Editing a minibinder against a mycobacterial nitroreductase

The starting design is a helical, 65-residue minibinder that lies across a largely hydrophobic face of a nitroreductase from Mycobacteriaceae.

Starting binder: DEEDEIVDEIFSEEDFEDHKKWFLGQVKKFPRLKAYYSKLSKKEKRKFARKVFNSQMRYLLSALQ

Target: MAGAPQRLIQRISRTSLGYRFVSSVPPKLDPALLRLTGGRFSFGYPLPVMLLTTTGVKSGLQRSSPLVYITGGDALFLIASNFGRTGHPAWYRNLKAHPTVDVLAGKRSGRYTATEVTDPDERDRAWAEAVRVYPGYEDYVARAQGRVIPVIRLTRA

Backbone model:
Amino acid sequence: MAGAPQRLIQRISRTSLGYRFVSSVPPKLDPALLRLTGGRFSFGYPLPVMLLTTTGVKSGLQRSSPLVYITGGDALFLIASNFGRTGHPAWYRNLKAHPTVDVLAGKRSGRYTATEVTDPDERDRAWAEAVRVYPGYEDYVARAQGRVIPVIRLTRA
Amino acid sequence: DEEDEIVDEIFSEEDFEDHKKWFLGQVKKFPRLKAYYSKLSKKEKRKFARKVFNSQMRYLLSALQ
């Protein structure tokens, strides 16, 4: 039986957020929960989530964001969905300005170079995998009304 | 705070109760958490489950943008 988090991520995709601000900063996690589970409780369940560290466009400071990712060979892929809204998430703007980023994702951890995918076949393959991971991306395409949702390839630096 | 308000706008009390059922299954998988949670009062259990729900939903929102 699919657990409640699988059902609840579908509610996220079905909800129009309008112009609501969504923080890229990870929420503070309960210390008792972390200690009593040895850090093994997964707040990202059921999604594969990395911690991406980018350089802030204006501040120059390191900024870390949890992000769903997709694997494809040796590369990782990110979807700058912004929930289908106009505009782009801060992490996307940061990596466009400074494409060297750090990834925390178990044995995939390390330094990567970020490149926006422009080849249609690569984009379609990454997108298909993204929808398999999170079907809600299809709702965001519908909301985008022809605006292109960026796909980002991460390759080892 | 502001970030918890977004969670309240997306999710209902029924969503919280659904998540709580799943979370109780998670508690059983971690012996030290199970022991800790079993000693909480009914009010404390609900408060703890709510904090986990809010944190997990905010985490997922951040990860999907």

The binder's first two helices meet the target's N-terminal region and Phe41, its third covers target Leu36, and its fourth runs past target Pro27 and Phe43. All structures and binding outcomes here are computed, not measured. Edited positions belong to the binder, and each round is compared with the current lead, initially the starting design.

1. Q: Phe11 rests against target Leu8, Arg11 and Ile12. Is changing phenylalanine 11 to leucine likely to gain or lose affinity? A: It is predicted to lose affinity. Leu11 reaches only target Ile12, and a branched side chain may suit this spot less than a flat ring.

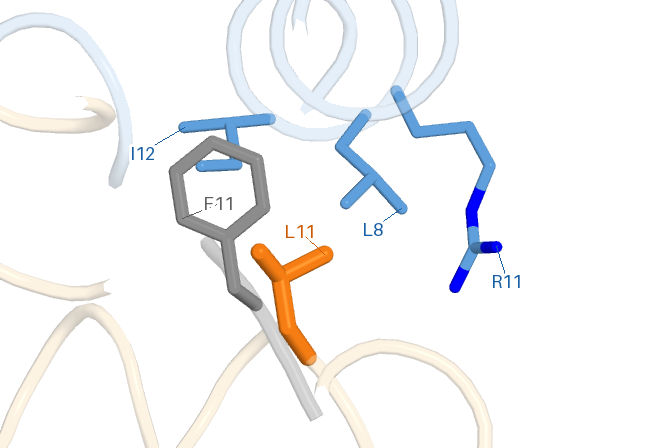
Phenylalanine 11 to leucine beside target Leu8, Arg11 and Ile12, with the old side chain gray, the new one orange and target residues blue. Here and below, any dashes link polar atoms that lie close in one sampled model; the description keeps to bonds found in a majority of the models.

2. Q: Ile10 touches target Arg11, Thr15 and Leu17, while Asp18 meets target Ala4 and forms a salt bridge with Arg7. Would isoleucine 10 to phenylalanine, plus aspartate 18 to glutamate, improve the current lead? A: No, a setback is predicted. Phe10 loses target Arg11, and Glu18 keeps the bridge but loses Ala4. Either larger side chain may fit less well.

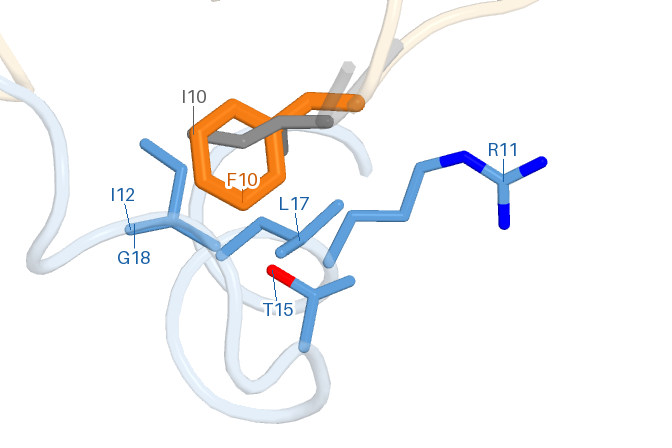
Isoleucine 10 to phenylalanine near target Arg11, Thr15 and Leu17.

3. Q: Phe30 lies against target Thr37 and Arg40. Does phenylalanine 30 to methionine tighten binding? A: No, predicted binding is much weaker. Met30 retains only target Thr37, suggesting that a flexible chain cannot replace the ring's broad face against the arginine.

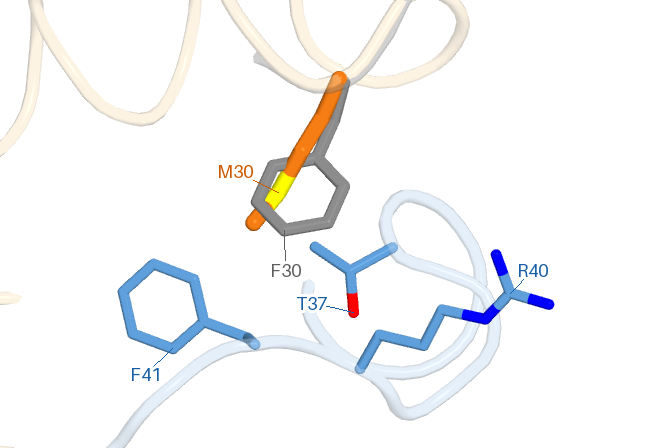
Phenylalanine 30 to methionine near target Thr37, Arg40 and Phe41, with the old binder overlaid on the new pose.

4. Q: His19 touches target Leu8, and Leu64 nestles among target Ile12, Leu47, Val68 and Tyr134. True or false: histidine 19 to leucine, with leucine 64 to glutamate, loosens binding. A: True, predicted binding falls sharply. The model finds no reliable placement for the binder. Burying a charge among hydrophobic residues is a plausible cause, though either edit could contribute.

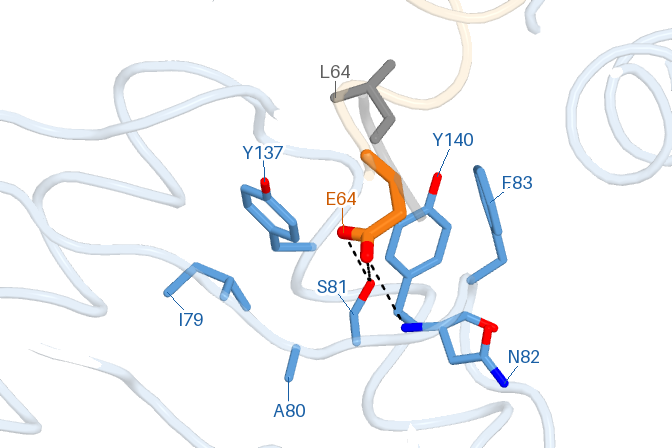
Leucine 64 to glutamate with target Ser81, Asn82, Phe83 and Tyr137.

5. Q: Arg32 contacts target Leu36, and Arg58 contacts target Pro27. Assume arginine 32 to proline and arginine 58 to glutamate are introduced. Is binding predicted to drop? A: Yes. Both contacts survive, so they do not explain the loss. Proline may disturb the third helix, or the lost positive charges may matter.

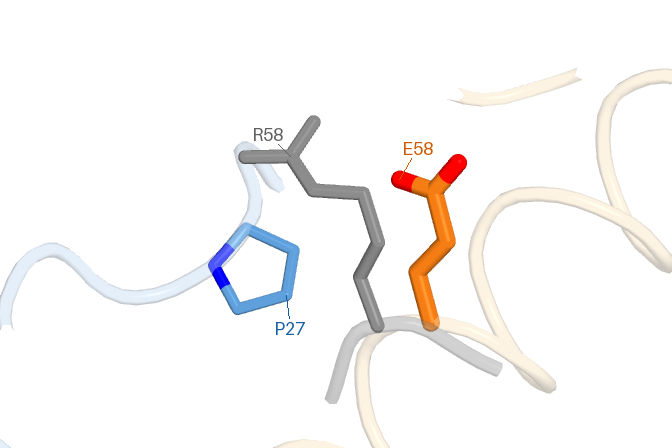
Arginine 58 to glutamate beside target Pro27.

6. Q: His19 borders target Leu8, and Phe30 covers target Thr37 and Arg40. Does histidine 19 to tyrosine, with phenylalanine 30 to tyrosine, weaken binding? A: Yes, in the prediction it does. Tyr19 moves to target Tyr45, while Tyr30 adds target Phe41 and a hydrogen bond to the Arg40 backbone. Binder Trp22 loses target Pro5, so a rearrangement may offset these gains.

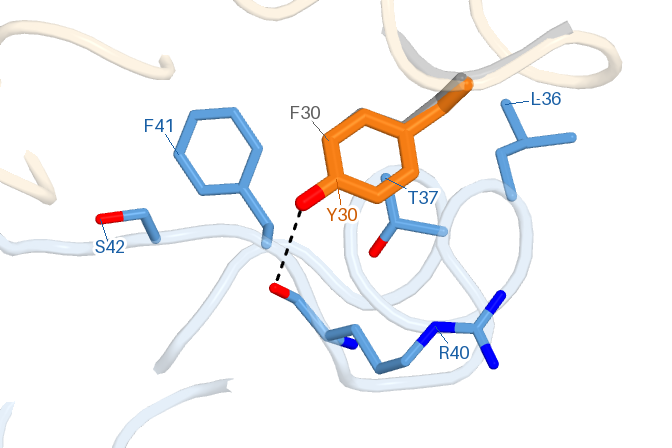
Phenylalanine 30 to tyrosine near target Thr37, Arg40 and Phe41, with the old binder overlaid on the new pose.

7. Q: Ile10 meets target Arg11, Thr15 and Leu17, and Ala63 sits against target Val49, Pro66 and Leu67. Is isoleucine 10 to alanine, with alanine 63 to leucine, likely to gain or lose affinity? A: A loss is predicted. Ala10 only grazes target Leu17, while Leu63 trades packing with Leu67 for Val68. Lost hydrophobic cover or added bulk could be responsible.

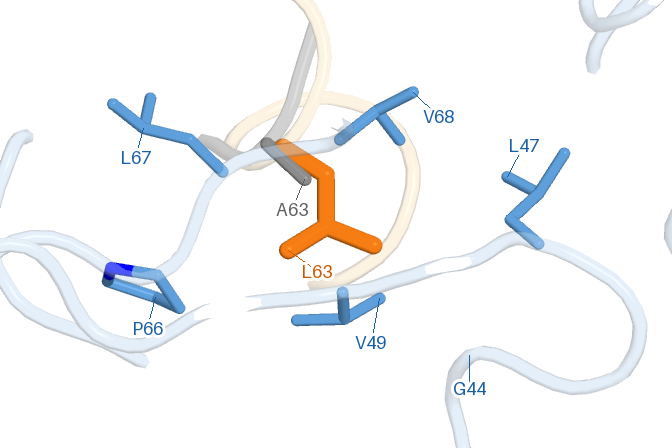
Alanine 63 to leucine among target Val49, Pro66, Leu67 and Val68.

8. Q: His19 touches target Leu8, and Tyr36 touches target Leu36. Would histidine 19 to tryptophan, plus tyrosine 36 to lysine, improve the current lead? A: No, the model predicts a setback. Trp19 lies against target Tyr45, and binder Trp22 again loses Pro5. Lys36 still reaches the target leucine but may cover it less well than a ring.

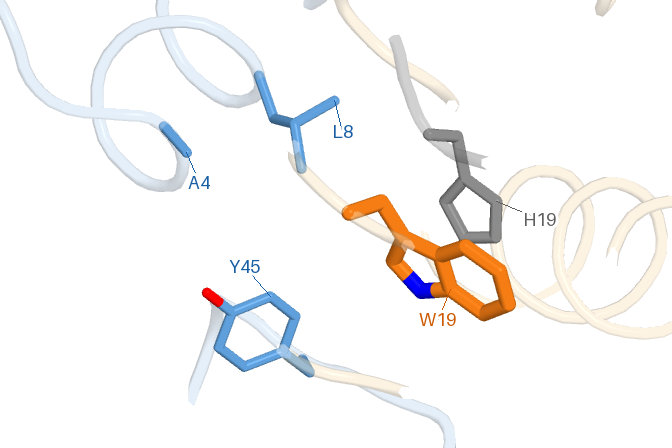
Histidine 19 to tryptophan near target Ala4, Leu8 and Tyr45.

9. Q: Asp18 meets target Ala4 and Arg7, and binder Leu33 contacts target Leu33, Leu36 and Thr37. Does aspartate 18 to glutamine, with leucine 33 to isoleucine, tighten binding? A: No, predicted binding is weaker. Neutral Gln18 gives up the salt bridge, and Ile33 loses target Leu33. Either loss could account for it.

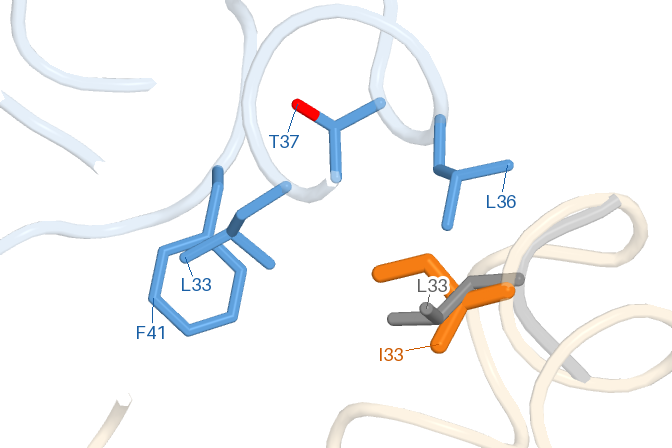
Leucine 33 to isoleucine near target Leu33, Leu36 and Thr37, with the old binder overlaid on the new pose.

10. Q: Phe11 covers target Leu8, Arg11 and Ile12, and Leu64 sits among target Ile12, Leu47, Val68 and Tyr134. True or false: phenylalanine 11 to histidine, with leucine 64 to phenylalanine, loosens binding. A: False, predicted binding is tighter, and both edits enter the current lead. The binder shifts, leaving His11 without a stable partner and Phe64 against target Ile9. Binder His19 gains target Ala4 and Pro5, and binder Phe48 gains Phe43. The gain may come from this new seating.

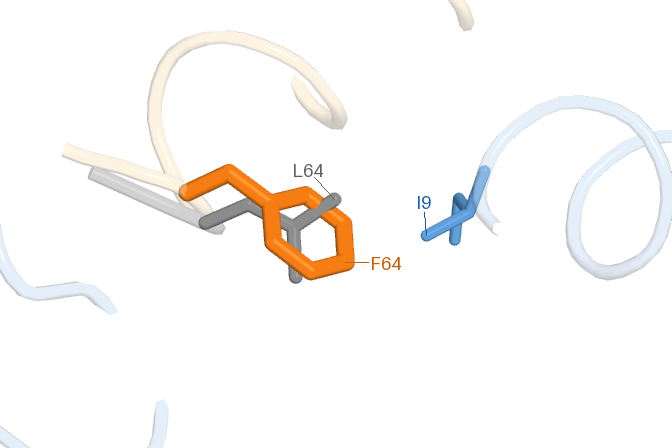
Leucine 64 to phenylalanine beside target Ile9, with the old binder overlaid on the new pose.

11. Q: Glu3 now brushes target Val22 and Val25, and Gln26 leans on target Phe41. Assume glutamate 3 to methionine and glutamine 26 to phenylalanine are introduced. Is binding predicted to drop? A: Yes, steeply. No dependable pose emerges, so contacts cannot explain why. Two polar residues become hydrophobic, and a ring at 26 might crowd target Phe41.

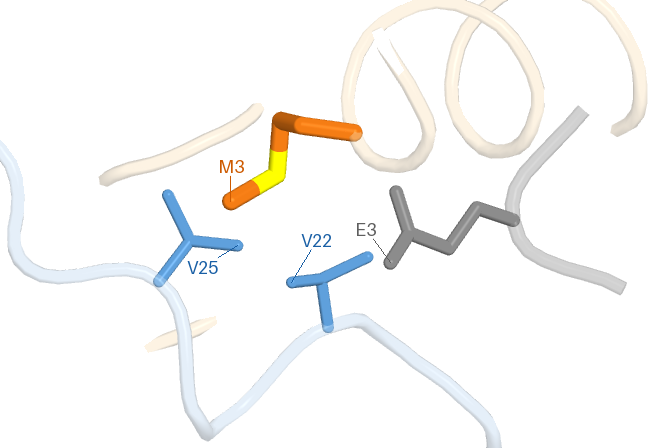
Glutamate 3 to methionine near target Val22 and Val25, with the variant overlaid on the earlier pose.

12. Q: His19 touches target Ala4 and Pro5, and Phe64 touches target Ile9. Does histidine 19 to phenylalanine, with phenylalanine 64 to leucine, weaken binding? A: Yes, the predicted loss is large. The binder shifts again, placing Phe19 at target Tyr45 and Leu64 at Val68 and Tyr134. Binder Trp22 loses target Pro5 and binder Phe48 loses Phe43, suggesting that the favorable seating is undone.

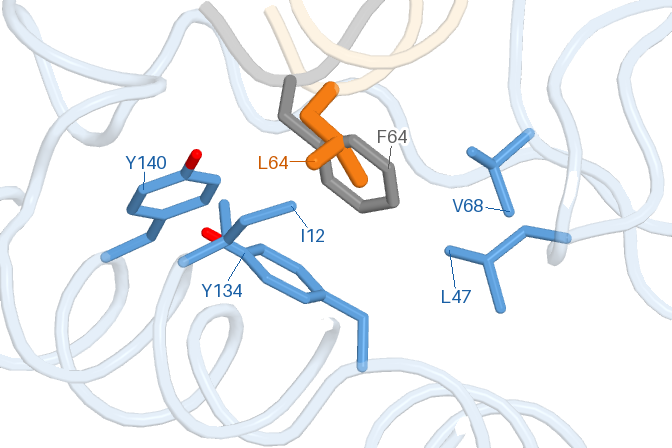
Phenylalanine 64 to leucine near target Val68, Tyr134 and Tyr140, with the old binder overlaid on the new pose.

13. Q: Phe30 now contacts target Thr37, Arg40 and Phe41. Is phenylalanine 30 to tyrosine, alone, likely to gain or lose affinity? A: A large loss is predicted, with no trustworthy pose. The hydroxyl finds a partner in round 6, but may be hard to accommodate in the current lead's seating.

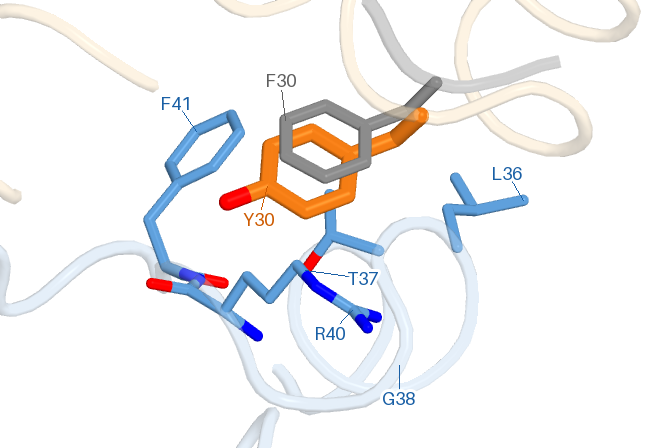
Phenylalanine 30 to tyrosine near target Thr37, Arg40 and Phe41, with the variant overlaid on the earlier pose.

14. Q: Phe64 rests on target Ile9. Would phenylalanine 64 to leucine, alone, improve the current lead? A: No, it is predicted to be a lateral change, and Phe64 stays. Leu64 touches target Ile9, Ile12 and Ser13, so either hydrophobic residue seems adequate. This points to Phe19 for round 12's loss, and to His11 for round 10's gain.

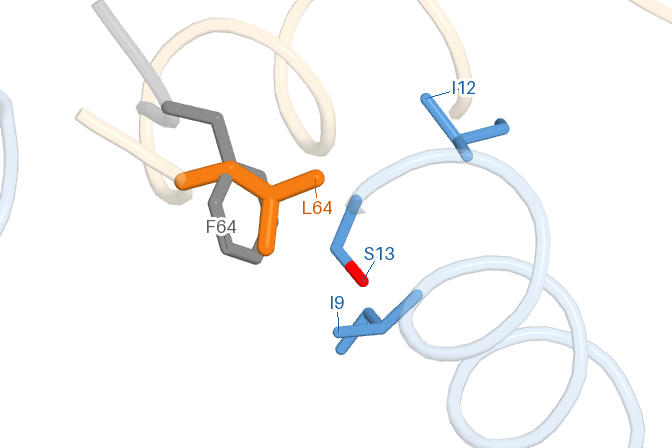
Phenylalanine 64 to leucine beside target Ile9, Ile12 and Ser13.

15. Q: Tyr59 hydrogen-bonds to the backbone of target Pro27 and touches Leu29, Gly44 and Leu47. Does tyrosine 59 to methionine tighten binding? A: Yes, predicted binding is tighter, and Met59 joins the current lead. It loses the hydrogen bond but nestles against all four target residues. A flexible nonpolar chain probably fits this hydrophobic patch better.

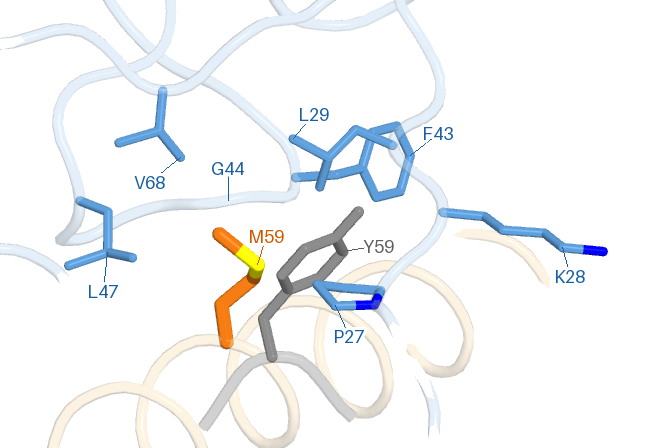
Tyrosine 59 to methionine among target Pro27, Leu29, Gly44 and Leu47.

16. Q: His11 skims target Arg11, while Ser55 touches target Phe43 and hydrogen-bonds to its backbone. True or false: histidine 11 to phenylalanine, with serine 55 to threonine, loosens binding. A: False, predicted binding tightens, and both edits are kept. Phe11 covers target Leu8 and Ile12, and Thr55 loses the hydrogen bond but contacts both Pro27 and Phe43. Extra nonpolar packing at either site may explain the gain.

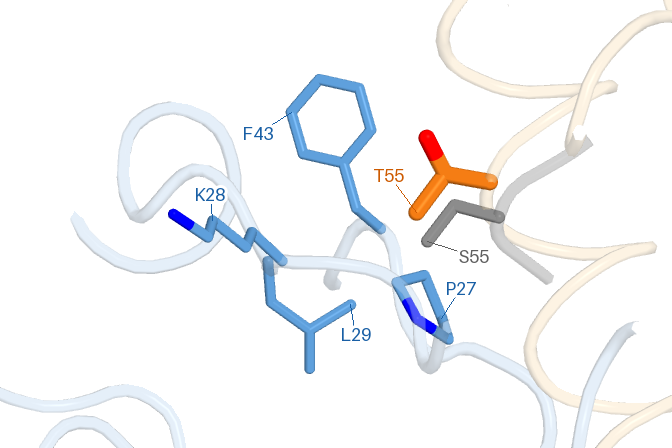
Serine 55 to threonine near target Pro27 and Phe43.

The round 16 design is the best overall, predicted to bind far better than the start, with a confidently modelled interface. Its net edits are serine 55 to threonine, tyrosine 59 to methionine and leucine 64 to phenylalanine.

Final binder: DEEDEIVDEIFSEEDFEDHKKWFLGQVKKFPRLKAYYSKLSKKEKRKFARKVFNTQMRMLLSAFQ

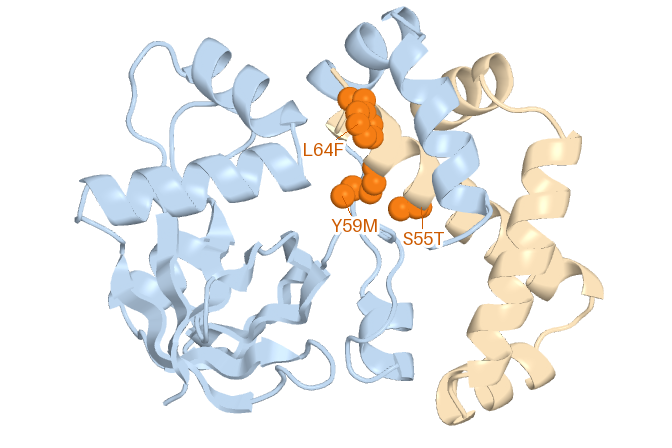
The final complex, with the target pale blue, the binder pale orange and side chains that differ from the start as orange spheres.

The predictions favor a broad hydrophobic interface with salt bridges at its edges. Binder Trp22, Phe23, Gln26 and Phe30 surround target Phe41, while binder Phe48, Val52 and Thr55 cover target Phe43. Position 30 does best as phenylalanine, position 59 as methionine, and position 64 as phenylalanine or leucine near target Ile9. Position 11 accommodates a flat ring, with phenylalanine covering target Leu8 and Ile12. Binder Asp15, Asp18 and Lys51 pair with target Arg11, Arg7 and Asp30, respectively.

The predictions disfavor methionine or tyrosine at binder position 30, leucine at 11 and probably phenylalanine at 19. Evidence from paired edits is less certain, but argues for keeping His19 and avoiding a charge at 64 or proline at 32.